Fitting a minibinder to the sporulation protein YabP

The surface this binder covers on YabP, a sporulation protein from Eubacteriales, is mostly helical, with a short stretch of strand and loop at one edge. It mixes hydrophobic side chains with polar and charged ones, and a 69-residue minibinder lays two helices across it. All structures here are computed, and so is every judgment of whether a mutation helps or hurts binding; nothing is measured.

The target sequence: MGFLEKLIRKKAPNGATAKRSRAMELHGQAIKYVTERVDENDNVVGRGGSISVRNGELLLFSSDKILLRADIASLDASYLLSGDGVVLTAPNLEEEGKERRYVAYFVYYRK

The starting binder: HSPAEIAGFKREVLKFVRNFREYIGETEEQLRQATSRKRRAALQSLIREDKTFLRGFWEAAQEIYAAMQ

Backbone model:
């Protein structure tokens, strides 16, 4: 966990601001690829792209499309233990709220 | 801490603060457009909490930066 992440958690440990600050950690993050676990397999569902945050929503762009559009209030974003990616779990507004759980891997890993 | 690590921390803090202030600005715009009393009160509370967080975050980041010198 990096210095920035630790500081954000100290100042916003829970609540709406915690969700907003966590999403803002991800804003502008370049993405290498995105996977989705189906049964026991991790399938690559997107390559390249980025995460952006605007108007209370997190957008995961990958493979030239909006793979996930999530209301931040309904989003769970949990870094991988390795720190090289994030698990995004949310109702996907691009799919009428279908629950999606994606793992987005970062282009640049920071420790 | 190396000079590169110190510079990286400072850069990350400034980027986060800039982006979060822009995000608060978007919420302030939503407040200007909102007509429901309940929605307006909720947005006002959120903006206040976000600003309080950002002030505390900035102050603590300066303390960490000073300790890295």
């Amino acid at each position: 966990m990096g210095f920035l992440e630790k500081l954000i958690r100290k100042k916003a440990p829970n609540g709406a601001t915690a969700k907003r600050s966590r999403a803002m950690e991800l804003h502008g993050q370049a993405i290498k690829y995105v996977t989705e676990r189906v049964d026991e397999n991790d399938n690559v569902v997107g390559r390249g792209g980025s995460i952006s945050v605007r108007n209370g929503e997190l957008l995961l762009f990958s493979s030239d499309k909006i793979l996930l559009r999530a209301d931040i209030a309904s989003l769970d974003a949990s870094y991988l233990l390795s720190g090289d990616g994030v698990v995004l779990t949310a109702p996907n507004l691009e799919e009428e709220g279908k629950e999606r759980r994606y793992v987005a891997y970062f282009v640049y890993y920071r420790k | 801490h190396s000079p590169a690590e110190i510079a990286g921390f400072k850069r990350e803090v400034l980027k986060f603060v800039r982006n979060f202030r822009e995000y608060i600005g978007e919420t302030e715009e939503q407040l200007r457009q909102a007509t429901s009393r309940k929605r307006r009160a909720a947005l006002q509370s959120l903006i206040r909490e976000d600003k309080t967080f950002l002030r505390g975050f900035w102050e603590a980041a300066q303390e960490i930066y000073a300790a890295m010198q």

The binder's first helix presents F16, F20 and Y23 around the target's M24. Its second helix brings L46 and D50 to the target's R20, and F53, F57 and I64 to the helix bearing L7 and I8. Each trial mutates the working design, the best one so far.

The first trial evaluates I64V, which is predicted to bind about as strongly as the working design. Isoleucine rests against the target's L7, while the shorter valine makes no steady contact. That touch seems to matter little, and I64 stays.

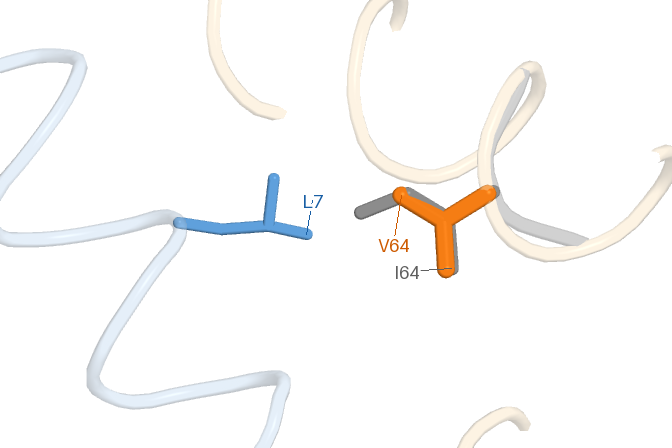
I64V beside the target's L7, with the old side chain gray, the new one orange and target residues blue. In every panel, a dashed line is a polar contact in that particular model; the description keeps to bonds found in a majority of the models.

With D50Q, the prediction is that the target is bound worse. The aspartate hydrogen-bonds to the target's T17 and forms a salt bridge with R20. Neutral glutamine cannot supply that charge, which may be why the variant has no reliable placement.

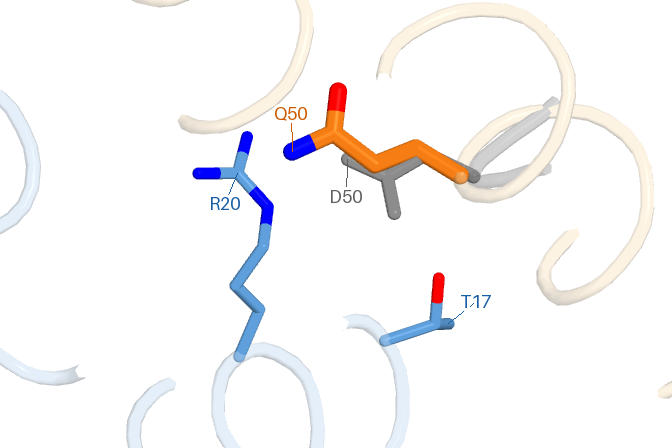
D50Q overlaid on the earlier pose, with target T17 and R20.

Looking at Y23T, the computed verdict is unfavorable. Tyrosine hydrogen-bonds to the target's R20 and lies against M24, V53 and G56. Threonine is probably too short to span them, and its position is uncertain.

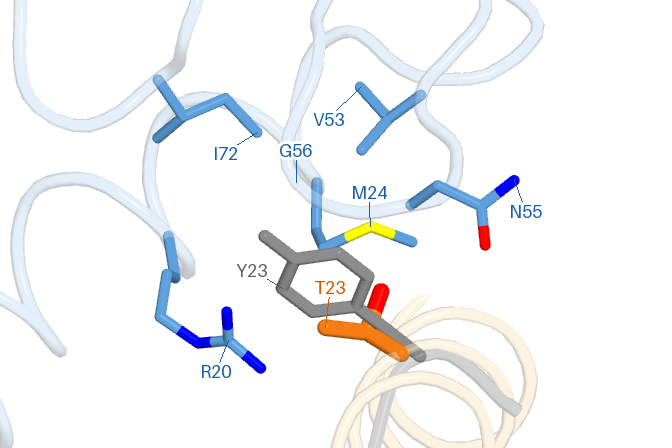
Y23T overlaid on the earlier pose, near target R20, M24, V53 and G56.

The D50P variant is expected to bind less tightly. Proline gives up the side chain that engages T17 and R20, and it also tends to disrupt helices. Either could explain why no clear binding mode emerges.

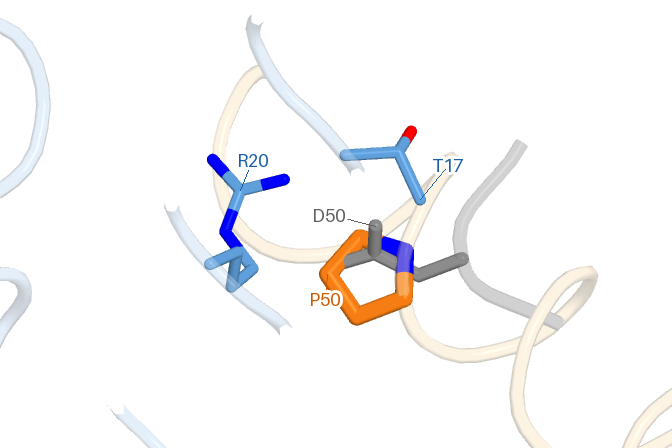
D50P with target T17 and R20.

K15Y+F20L+F57Y weakens the modelled interaction. K15 only grazes the target's H27, but F20 sits against R20, S21 and M24, and F57 covers L4, L7 and I8. A lost ring or a hydroxyl among hydrophobic residues could each be costly, though the uncertain structure cannot separate them.

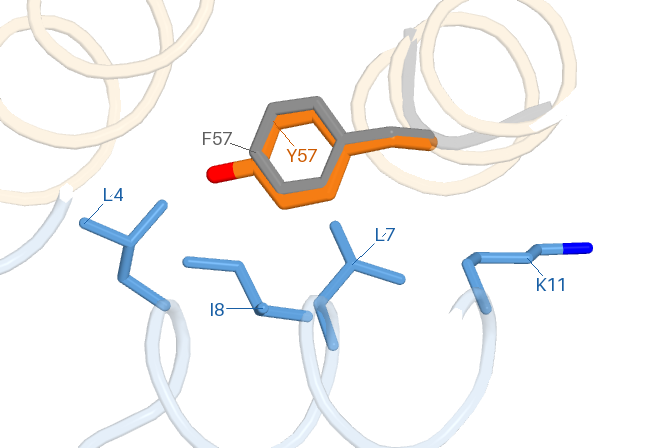
F57Y overlaid on the earlier pose, near target L4, L7, I8 and K11.

The bottom line on F16W+F20M+L46K is poorer predicted binding, with no dependable placement. F16 normally nestles against the target's I8, S21 and M24. Tryptophan may crowd that space, methionine removes the neighboring ring, and lysine puts positive charge beside the target's R20. No single mutation can be blamed.

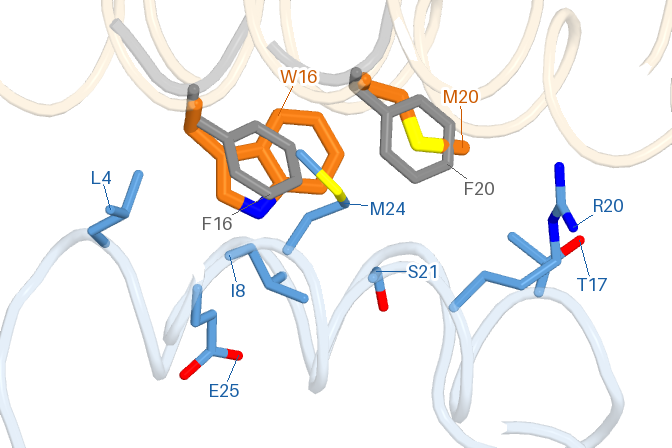
F16W and F20M overlaid on the earlier pose, near target I8, R20, S21 and M24.

Next comes F16G+L46D+A61L, computed to bind more weakly than the working design. Glycine removes the ring facing I8, S21 and M24, aspartate replaces the leucine touching R20, and leucine adds bulk where A61 brushes the target's L7. The arrangement is unresolved, as is each mutation's share.

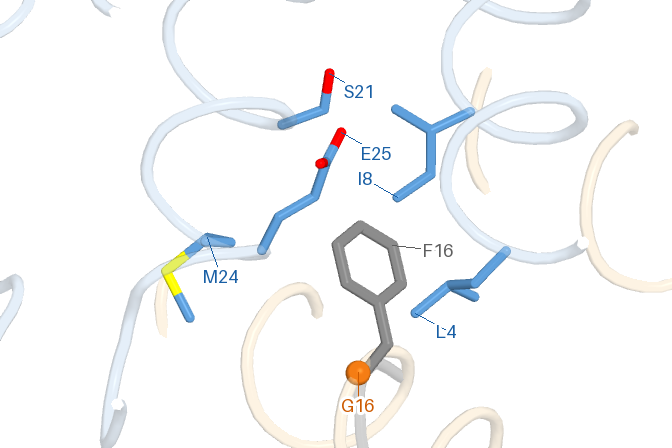
F16G overlaid on the earlier pose, near target I8, S21 and M24.

For Y23R+Q30R+F57M, the forecast is worse binding. One arginine replaces the ring beside the target's positive R20, another replaces a glutamine that skims N55, and methionine takes over the spot facing L4, L7 and I8. Charge repulsion is plausible, but no trustworthy structure shows it.

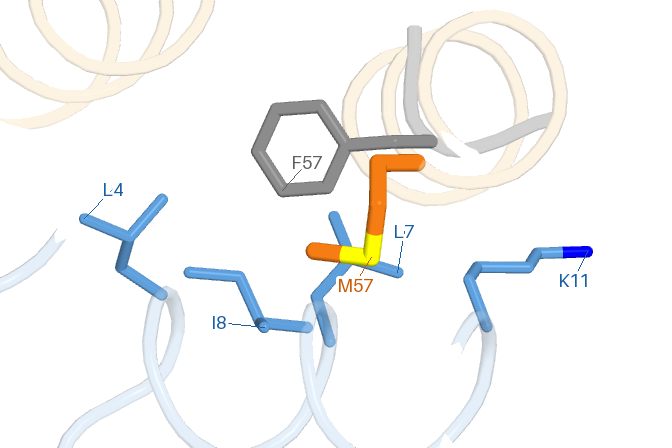
F57M overlaid on the earlier pose, near target L4, L7, I8 and K11.

On Y23I+L46H+D50S, the predicted verdict is unfavorable. All three original side chains touch the target's R20, so the tyrosine's hydrogen bond and the aspartate's salt bridge go together. Where this variant would sit is unclear.

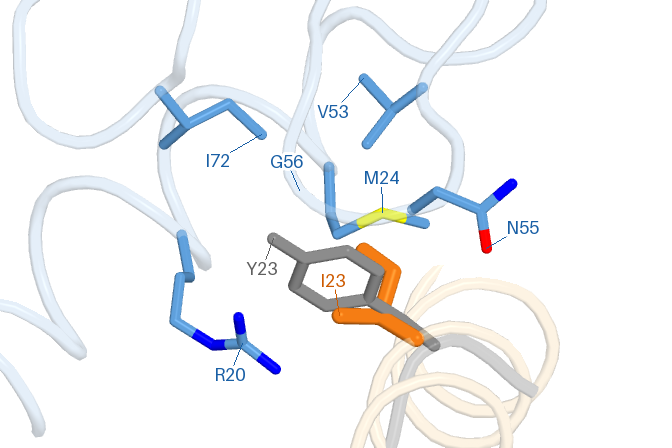
Y23I overlaid on the earlier pose, near target R20, M24, V53 and G56.

The D50H variant should, by prediction, bind less tightly. Histidine can hydrogen-bond, but it is bulkier and offers R20 no negative charge. The model finds no convincing fit.

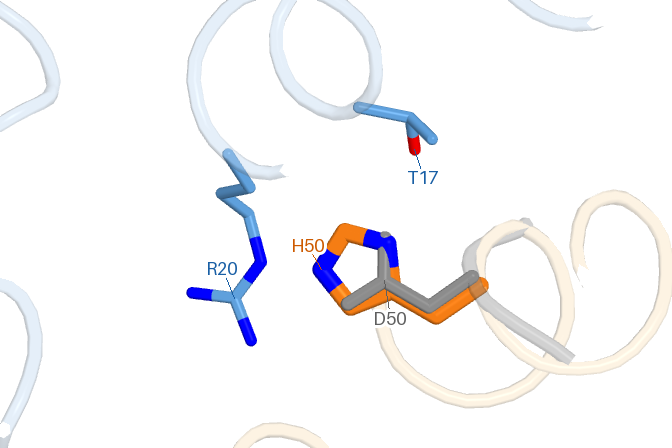
D50H overlaid on the earlier pose, with target T17 and R20.

V13I+Y23N+L46I is predicted to weaken the interaction. The changes at V13, which just reaches the target's L4, and at L46, beside R20, are conservative. Losing the ring at 23 is the likelier cause, though it is not isolated and the placement is doubtful.

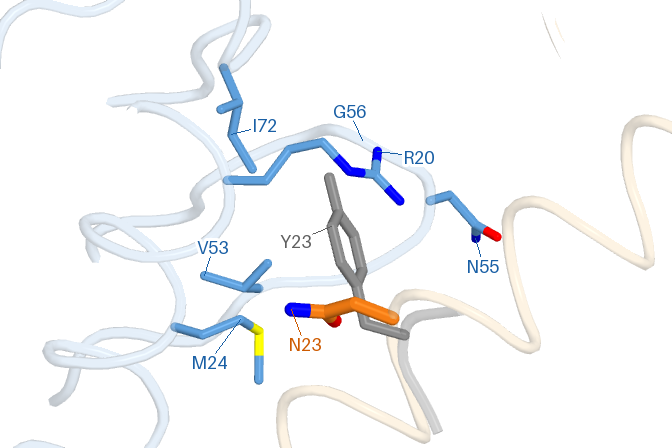
Y23N overlaid on the earlier pose, near target R20, M24, V53 and G56.

D50T comes out with poorer computed binding and no settled position. Threonine is small and polar, yet cannot form the salt bridge with R20. Every replacement at 50 has removed the negative charge, which suggests that polarity alone is not enough.

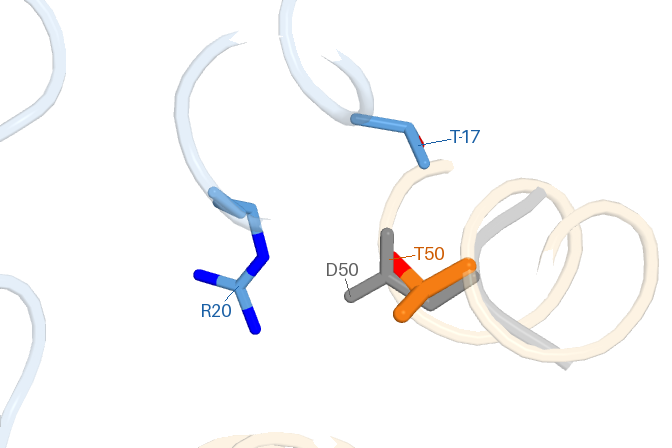
D50T overlaid on the earlier pose, with target T17 and R20.

Evaluated alone, L46D is predicted to bind far more strongly than the working design. Leucine merely leans on the target's R20, whereas aspartate keeps that contact and adds a salt bridge. An acid beside D50 probably complements the arginine better. The earlier loss with F16G+L46D+A61L therefore likely came from the accompanying mutations. L46D is carried forward.

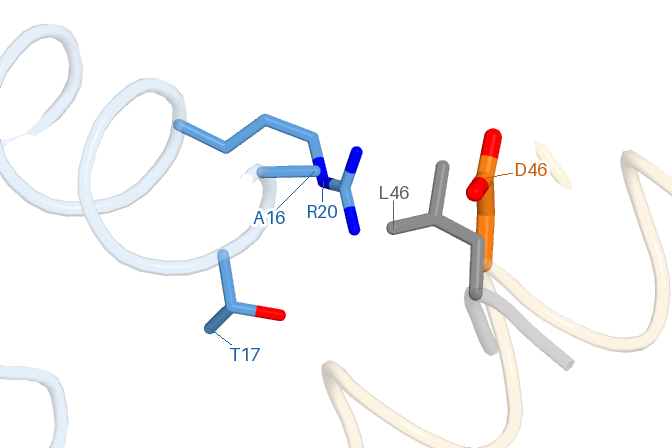
L46D with target A16, T17 and R20.

With F20Y+Y23N+D46N, the target is expected to be bound far worse, and the binder sits differently. Residue 20 moves from the target's R20 and M24 to I8 and T17. Residue 23 leaves M24, V53 and G56 and only brushes T17 and R20. N46 trades the salt bridge for a hydrogen bond to the backbone of the target's N14 and contact with G15 and A16. These new contacts apparently fail to replace the old ones.

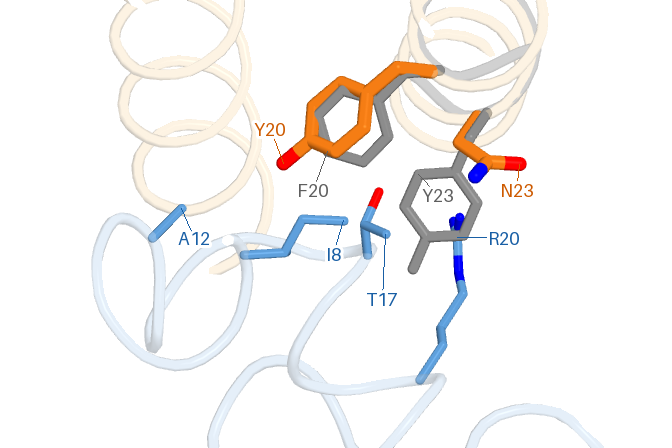
Y23N and F20Y near target I8, A12, T17 and R20, with the old binder overlaid on the new pose.

Looking at F53L, the computed verdict is strongly unfavorable. The phenylalanine fits among the target's I8, K11, A12, T17 and S21. Leucine is hydrophobic too, but probably cannot fill that space, and the variant cannot be placed reliably.

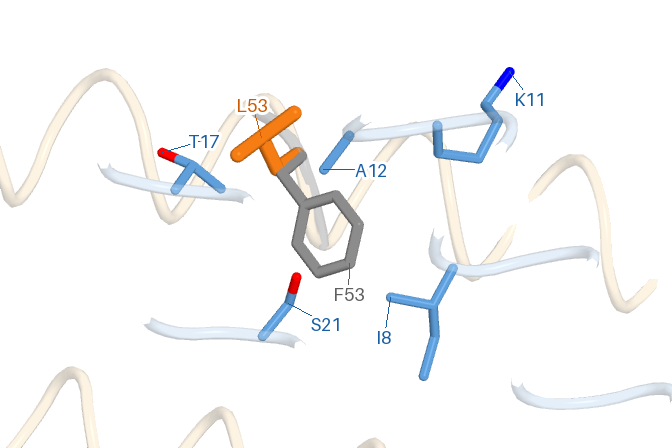
F53L overlaid on the earlier pose, near target I8, K11, A12, T17 and S21.

The F20L variant is predicted to bind far less tightly. In the working design, the ring lies against the target's R20 and M24, and with leucine no clear arrangement emerges. A broad, flat side chain seems to matter here, which may also account for some of the loss with K15Y+F20L+F57Y.

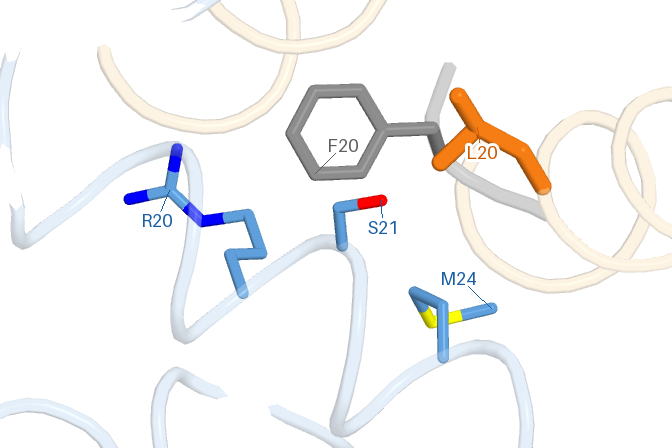
F20L with target R20, S21 and M24.

E12S+Y23F+F57L strengthens the predicted interaction. S12 grazes the target's L4, just as glutamate does. F23 keeps tyrosine's contacts with R20, M24, V53 and G56 and also reaches I72, while the binder's E26 gains contact with the target's R54. L57 holds on to L7 and I8 but lets go of L4. The tyrosine no longer hydrogen-bonds to R20 in the working design, so dropping its hydroxyl may cost little and suit the hydrophobic neighbors. None of the three can take sole credit, and all are kept.

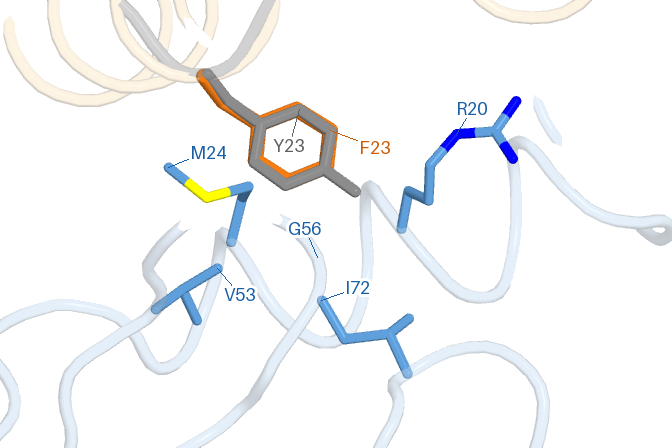
Y23F with target R20, M24, V53, G56 and I72.

The best design overall is thus E12S+Y23F+L46D+F57L, with a confidently modelled interface and far better predicted binding than the start.

Its sequence: HSPAEIAGFKRSVLKFVRNFREFIGETEEQLRQATSRKRRAALQSDIREDKTFLRGLWEAAQEIYAAMQ

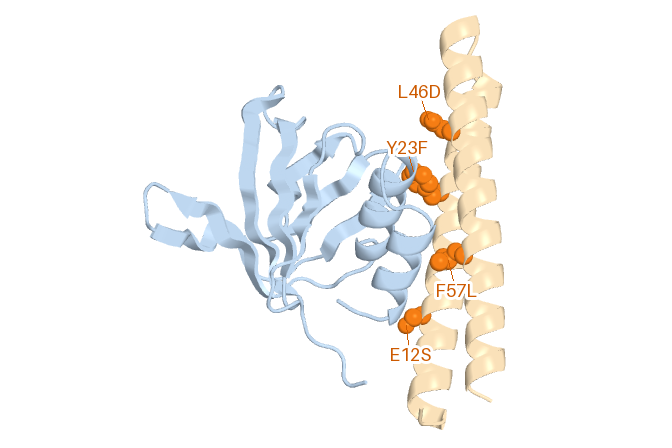
The final complex, target pale blue and binder pale orange, with side chains that differ from the start as orange spheres.

The predictions favor a binder that meets the target's R20 with aspartates at 46 and 50, the latter also hydrogen-bonding to T17. Around that pair they favor aromatic rings: F20 against M24, F53 in the space between I8 and T17, and a ring at 23 reaching toward V53, with phenylalanine in the best design. F16 also makes broad contact, though it is never changed alone. The positions facing the target's L7 look more forgiving, with leucine accepted at 57 alongside other mutations, and valine at 64. The changes to avoid are removing either negative charge, shrinking the rings at 20, 23 or 53 and, more tentatively, placing positive charge beside the target's R20.